# Fitting a minibinder to the helical surface of AriR

The binder covers a largely helical face of AriR, a two-component-system connector protein from Enterobacter. Leucine, isoleucine and valine side chains form a hydrophobic patch there, bordered by charged residues and a loop near the C-terminus.

Target sequence: MSKAMTQQTYNFEALHDKGLAEHFLNAGRHLNGEAEVLGSAIRCILLTGDNLSNKEIILQLIHALEITEEPEACDVIRNTLEIVVGFTRDDI

Starting 86-residue minibinder: SKRMLREFTRVVRRILRRMLAETKDPELRIEIRKMIREIDESLEEALEVLDGLPDSEEEAYEIVDNEIDIQLKKLRKMKRKVRAAQ

The binder lays helices 1 and 3 across target I58, L59, I62, L65, L81 and V85, with target K55, E66, R78, E82 and D90 around the rim. Every structure and every gain, loss or tie described here is computed, not measured. Each round alters the template, the best design so far, and its substitutions carry forward only if the variant scores above it.

## Round 1: E7I

Binder E7, in helix 1, rests on target L65 and forms a salt bridge with R78. With E7I, predicted binding is reduced. Isoleucine keeps the L65 contact but cannot pair with the arginine, which probably explains the loss. Binder R3 also stops packing against target E66.

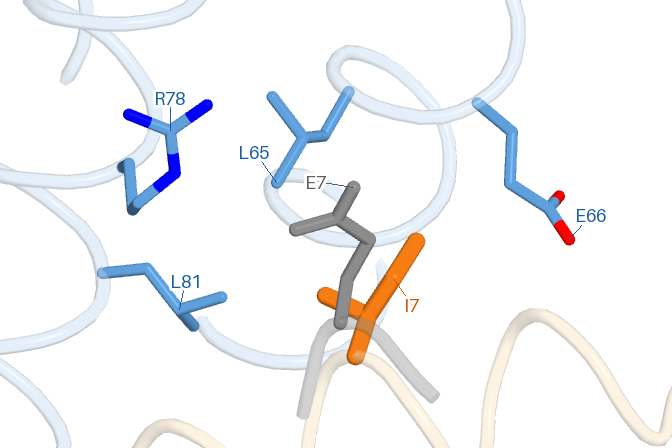
E7I beside target L65, E66, R78 and L81, with the old side chain gray, the new one orange and target residues blue. Throughout, dashed lines are the polar contacts of just the one model drawn; the text counts only contacts that most of the models share.

## Round 2: I15L+V64L

Binder I15, in helix 1, touches target V85, while binder V64, in helix 3, only grazes target L59 and I62. The pair scores above the template and replaces it. L15 reaches target E82 as well as V85, and L64 settles against L59 and I62. Fuller packing is the likely benefit, though neither substitution can be credited alone.

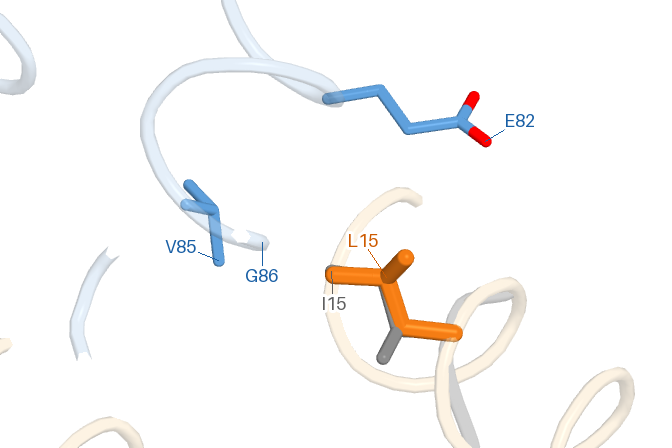
I15L with target E82, V85 and G86.

## Round 3: D69Y+L75W

In helix 3, binder D69 forms a salt bridge with target K55, and binder L75 brushes target V85 and T88. The predicted effect is negative. W75 lies against target V85 and G86 and hydrogen-bonds to the V85 backbone, but Y69 finds no stable partner, and binder D65 loses its backbone hydrogen bond to K55. The losses around K55 may outweigh the new contacts, although either substitution could be responsible.

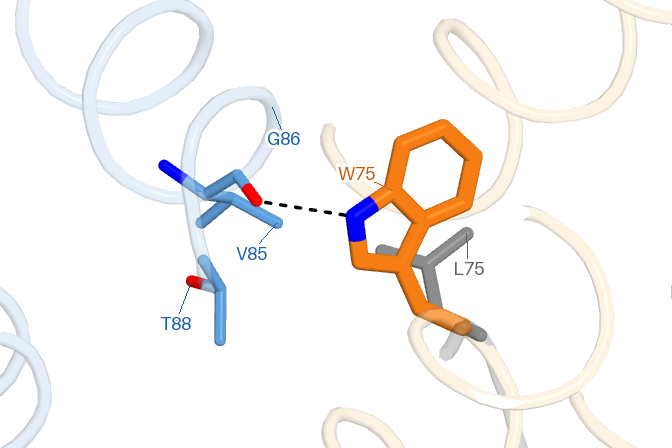
L75W with target V85, G86 and T88.

## Round 4: D65Y

Binder D65, in helix 3, holds target K55 through a salt bridge and a backbone hydrogen bond. D65Y scores far below the template. The ring leans on target K55 and L59 without either polar interaction, and contacts shift elsewhere: binder F8, for instance, trades target V85 for I62. Aromatic packing seems a poor replacement for a short acid beside this lysine.

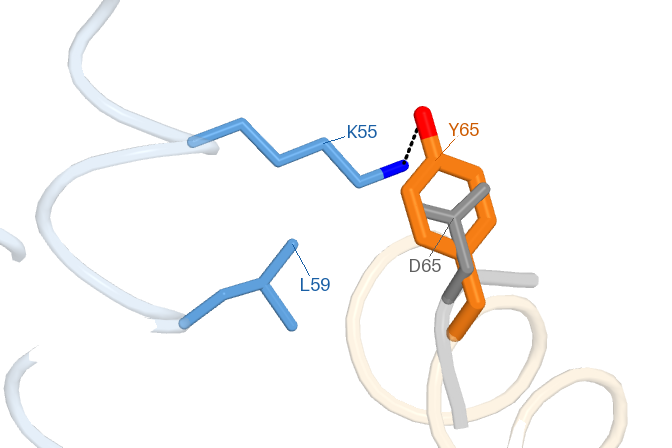
D65Y with target K55 and L59.

## Round 5: R14F+R18P

Binder R14 and R18, a turn apart in helix 1, each form a salt bridge with target E82. Replacing them reduces predicted binding. F14 still lies against E82, but P18 makes no lasting contact. The glutamate loses its charge partners and proline may distort the helix, costs that this round cannot separate.

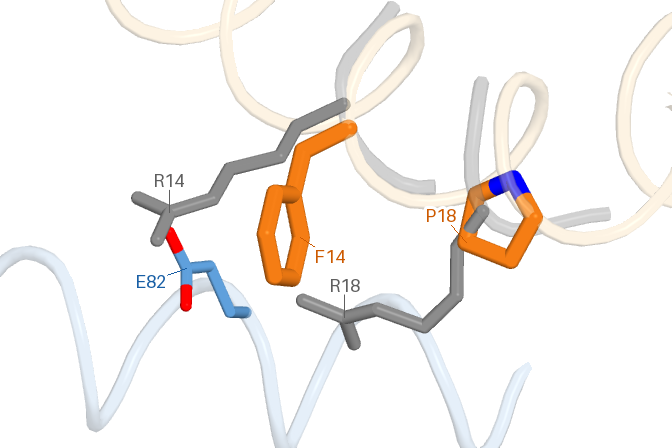
R14F+R18P with target E82.

## Round 6: L75K

Binder L75 sits at the edge of the interface, in light contact with target V85 and T88. L75K scores below the template. Lysine touches V85 and hydrogen-bonds to the backbones of V85 and T88, yet binder D65 again loses its backbone hydrogen bond to target K55. As with tryptophan, new bonds here may come at the expense of the fit farther along helix 3.

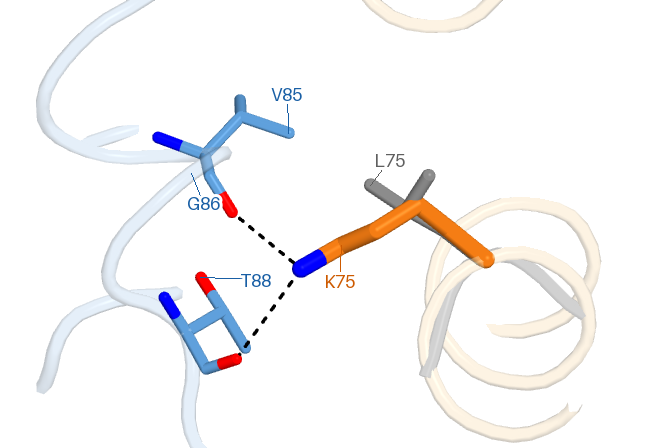
L75K with target V85, G86 and T88.

## Round 7: V11T

Binder V11, in helix 1, nestles among target L81, E82 and V85. Predicted binding is improved, and V11T joins the template. Threonine touches the same residues, so the contacts do not explain the gain. It has nearly the shape of valine, and its hydroxyl may suit a site bordered by a glutamate.

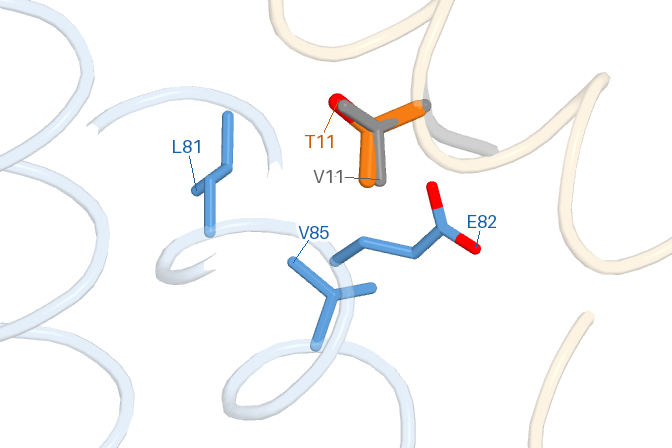
V11T with target L81, E82 and V85.

## Round 8: R10E

Binder R10, in helix 1, places its positive charge near target R78. Reversing that charge leaves predicted binding essentially unchanged, and the template keeps arginine. E10 removes the like-charge pairing but forms no steady contact, while binder L72 slips off target T88. Perhaps the repulsion costs little to begin with.

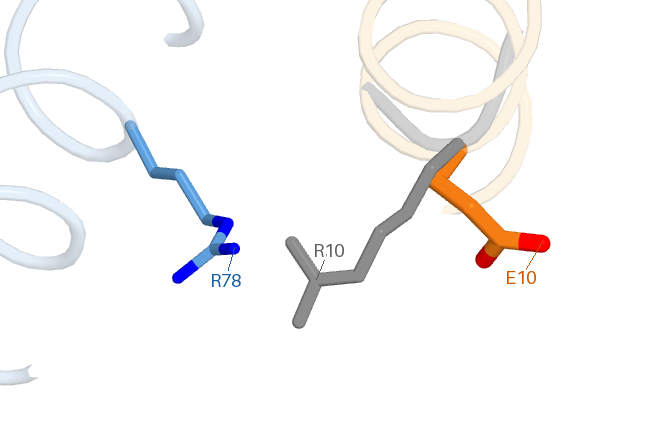
R10E with target R78.

## Round 9: S1I

Binder S1, just ahead of helix 1, makes only glancing contact with target E66. The predicted effect of S1I is strongly negative. Isoleucine grazes E66 just as lightly, so the contacts offer no explanation. Serine often caps the start of a helix, a role isoleucine fills poorly, but that is conjecture here.

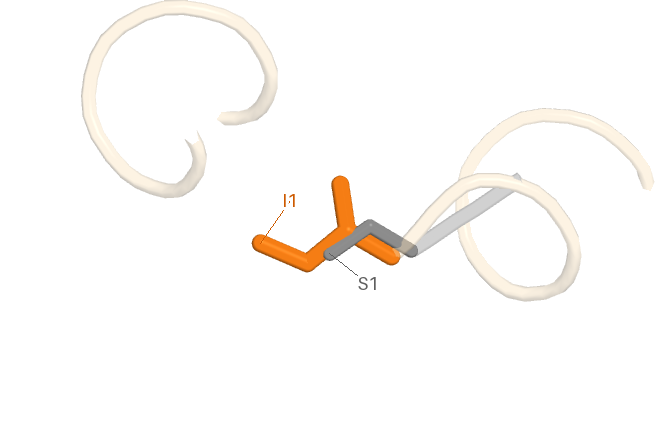
S1I, with no target residue near enough to be drawn.

## Round 10: L72P

Binder L72, within helix 3, packs against target I58 and T88. With L72P, predicted binding is sharply reduced. The variant cannot be placed reliably on the target, so its contacts are unknown. Proline lacks the amide hydrogen a helix needs, and probably disrupts helix 3 while removing a hydrophobic anchor.

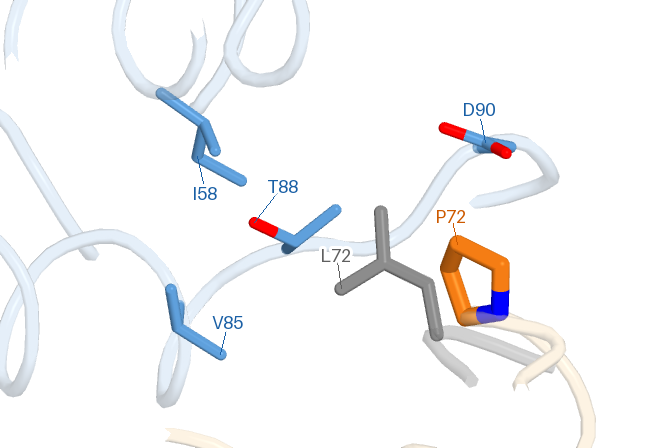
L72P, laid onto the template's pose, with target I58, V85, T88 and D90.

## Round 11: R10N

Binder R10, still close to target R78, now becomes a neutral amide. The variant scores about level with the template and is not kept. Like glutamate, asparagine has no persistent target contact, suggesting that charge at this position matters little.

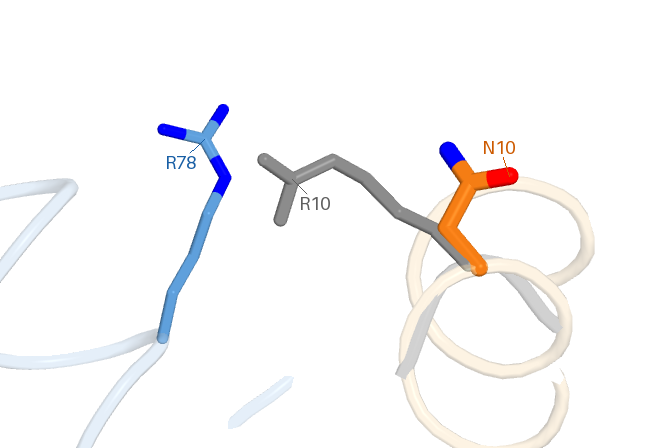
R10N with target R78.

## Round 12: R3K

Early in helix 1, binder R3 hydrogen-bonds to the backbones of target L65 and E66, rests on E66 and lies near R78. R3K has a roughly neutral predicted effect, so arginine stays. Lysine retains the L65 bond and E66 packing. Losing the E66 bond may be offset by escaping the like charge of R78.

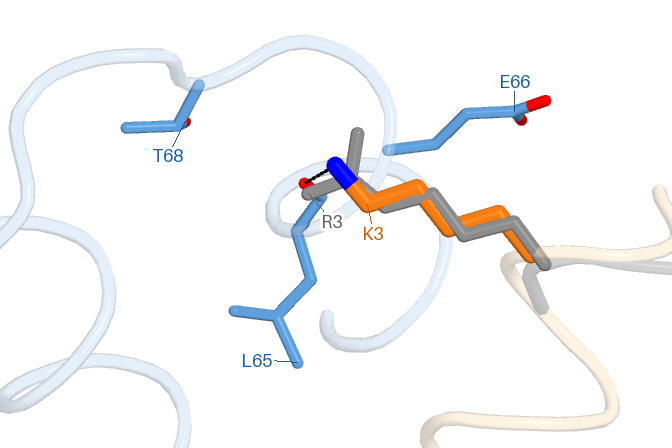
R3K with target L65, E66 and T68.

## Round 13: L15P

Binder L15 now covers target E82, V85 and G86. L15P scores far below the template. Proline holds none of these contacts, and binder R3 and F8 lose their packing against target E66 and V85, respectively. Effects that distant suggest a disturbed helix 1 as well as a missing side chain.

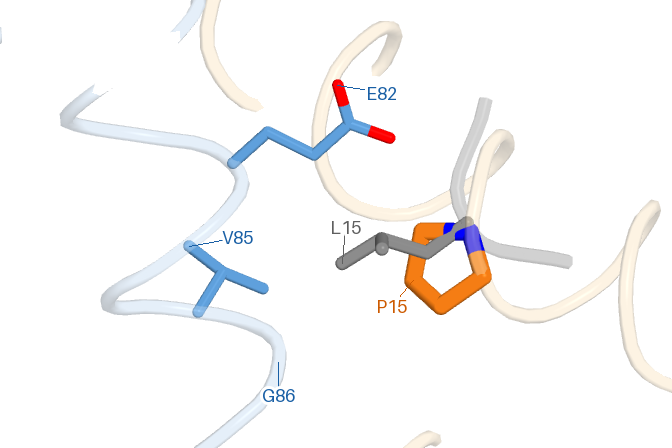
L15P with target E82, V85 and G86.

## Round 14: T11F

Binder T11 sits against target L81, E82 and V85. Phenylalanine here greatly reduces predicted binding. It touches the same residues, but binder R14 comes up against the like charge of target R78, and binder R3 loses its bond to target L65 and its packing against E66. The ring apparently shifts the helix at a site sized for valine or threonine.

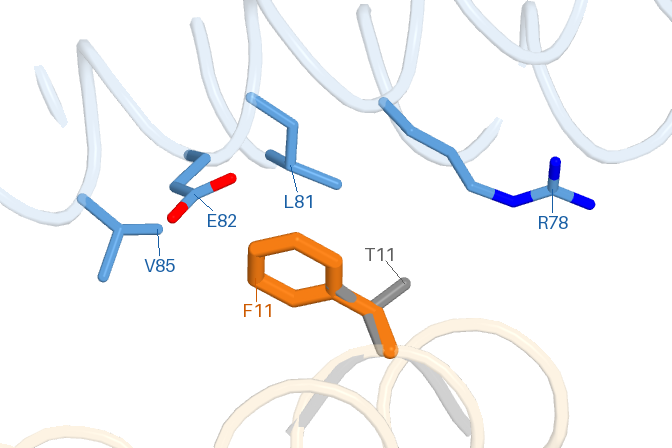
T11F, with the old binder laid onto the new pose, beside target R78, L81, E82 and V85.

## Round 15: R18K

Binder R18 pairs with target E82. Predicted binding is about unchanged by R18K, which is not carried forward. Lysine preserves the salt bridge, so either long, positive side chain seems sufficient.

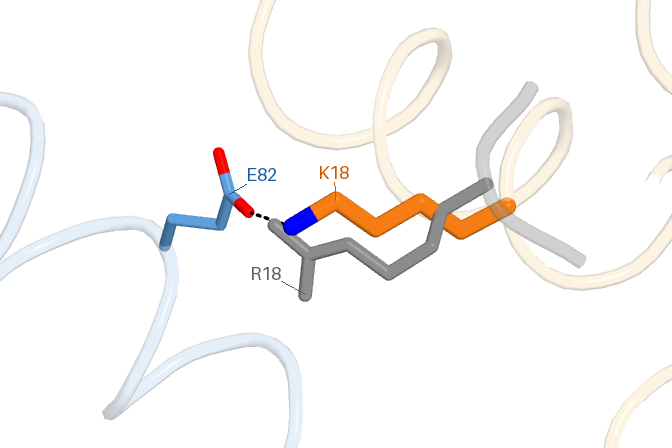
R18K with target E82.

## Round 16: M4L+D65E

Binder M4, in helix 1, spans target I62, H63 and E66, while binder D65 engages target K55. Together these substitutions have a large negative predicted effect. L4 misses H63, and E65 keeps the salt bridge but not the backbone hydrogen bond. Binder R3 and I68 also lose contacts. Side-chain length and shape may matter at either site, but the two changes are not tested separately.

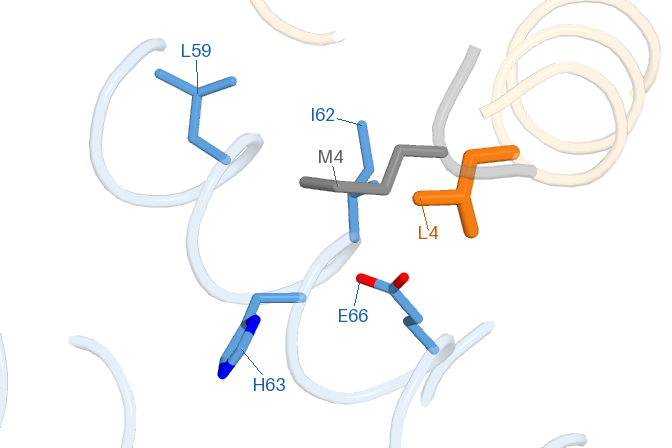
M4L with target L59, I62, H63 and E66.

## Round 17: R76N

Binder R76, late in helix 3, lies against T88 and R89 of the target's C-terminal loop. R76N scores above the template and is adopted. Asparagine keeps the R89 contact and hydrogen-bonds to target D90, while binder K79 gains a bond to the backbone of target V85. These bonds, and removing a positive charge beside R89, plausibly account for the gain.

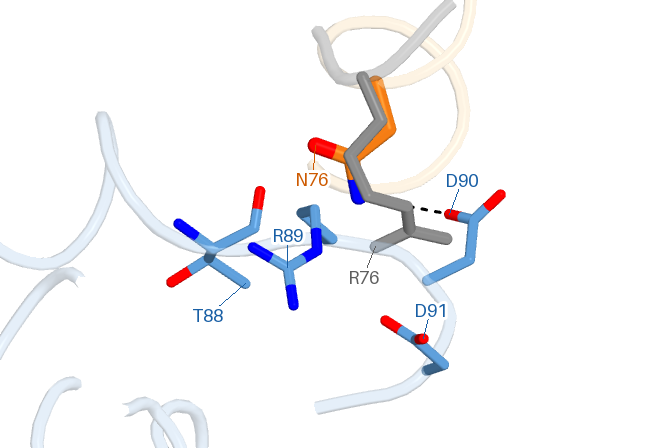
R76N with target T88, R89, D90 and D91.

## Round 18: D55G

Binder D55 lies in a loop and has no regular contact with the target. D55G leaves predicted binding much the same, so the template stands. Glycine makes no stable contact either, as expected for a position outside the interface.

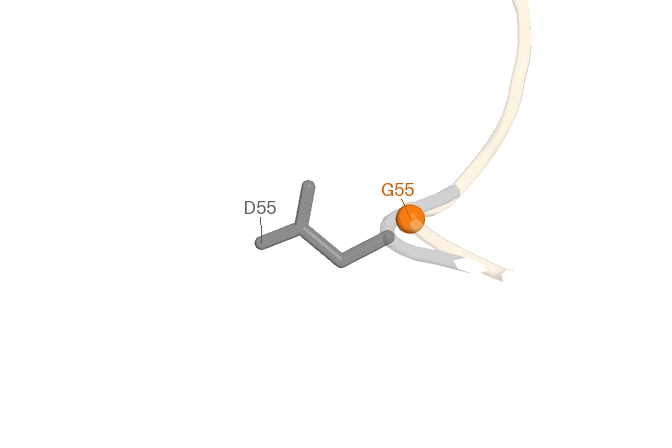
D55G, with no target residue close enough to show.

## The resulting design

The best design carries V11T+I15L+V64L+R76N. It scores far above the starting design, and its interface is predicted with confidence.

Final sequence: SKRMLREFTRTVRRLLRRMLAETKDPELRIEIRKMIREIDESLEEALEVLDGLPDSEEEAYEILDNEIDIQLKKLNKMKRKVRAAQ

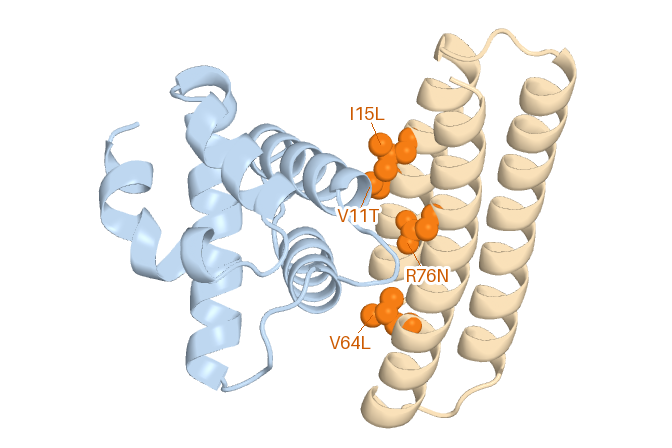
The final complex, with the target pale blue, the binder pale orange and side chains that differ from the start as orange spheres.

## What AriR wants from a binder

The predictions favor closely fitted hydrophobic side chains over the central patch, supplied by binder M4, F8, L15, L64, I68 and L72, although F8 and I68 are never varied and L15 and L64 arrive together. Binder position 11 wants something compact: threonine scores above valine, and phenylalanine far below threonine.

Around the rim, they favor complementary charges: binder E7 against target R78, binder R14 and either arginine or lysine at 18 against target E82, and binder D65 and D69 against target K55. The evidence for R14 and D69 comes only from paired substitutions. At the target's C-terminal loop, a short, neutral hydrogen-bonding side chain at binder 76 is preferred to arginine, with binder K79 bonding to the target backbone nearby.

Binder positions 3, 10 and 55 tolerate the changes tried, whereas S1 and L75 are better left alone despite their sparse contacts. The predictions argue against proline in the interface helices, aromatic bulk at binder 11 or 65, and trading a salt bridge for hydrophobic contact.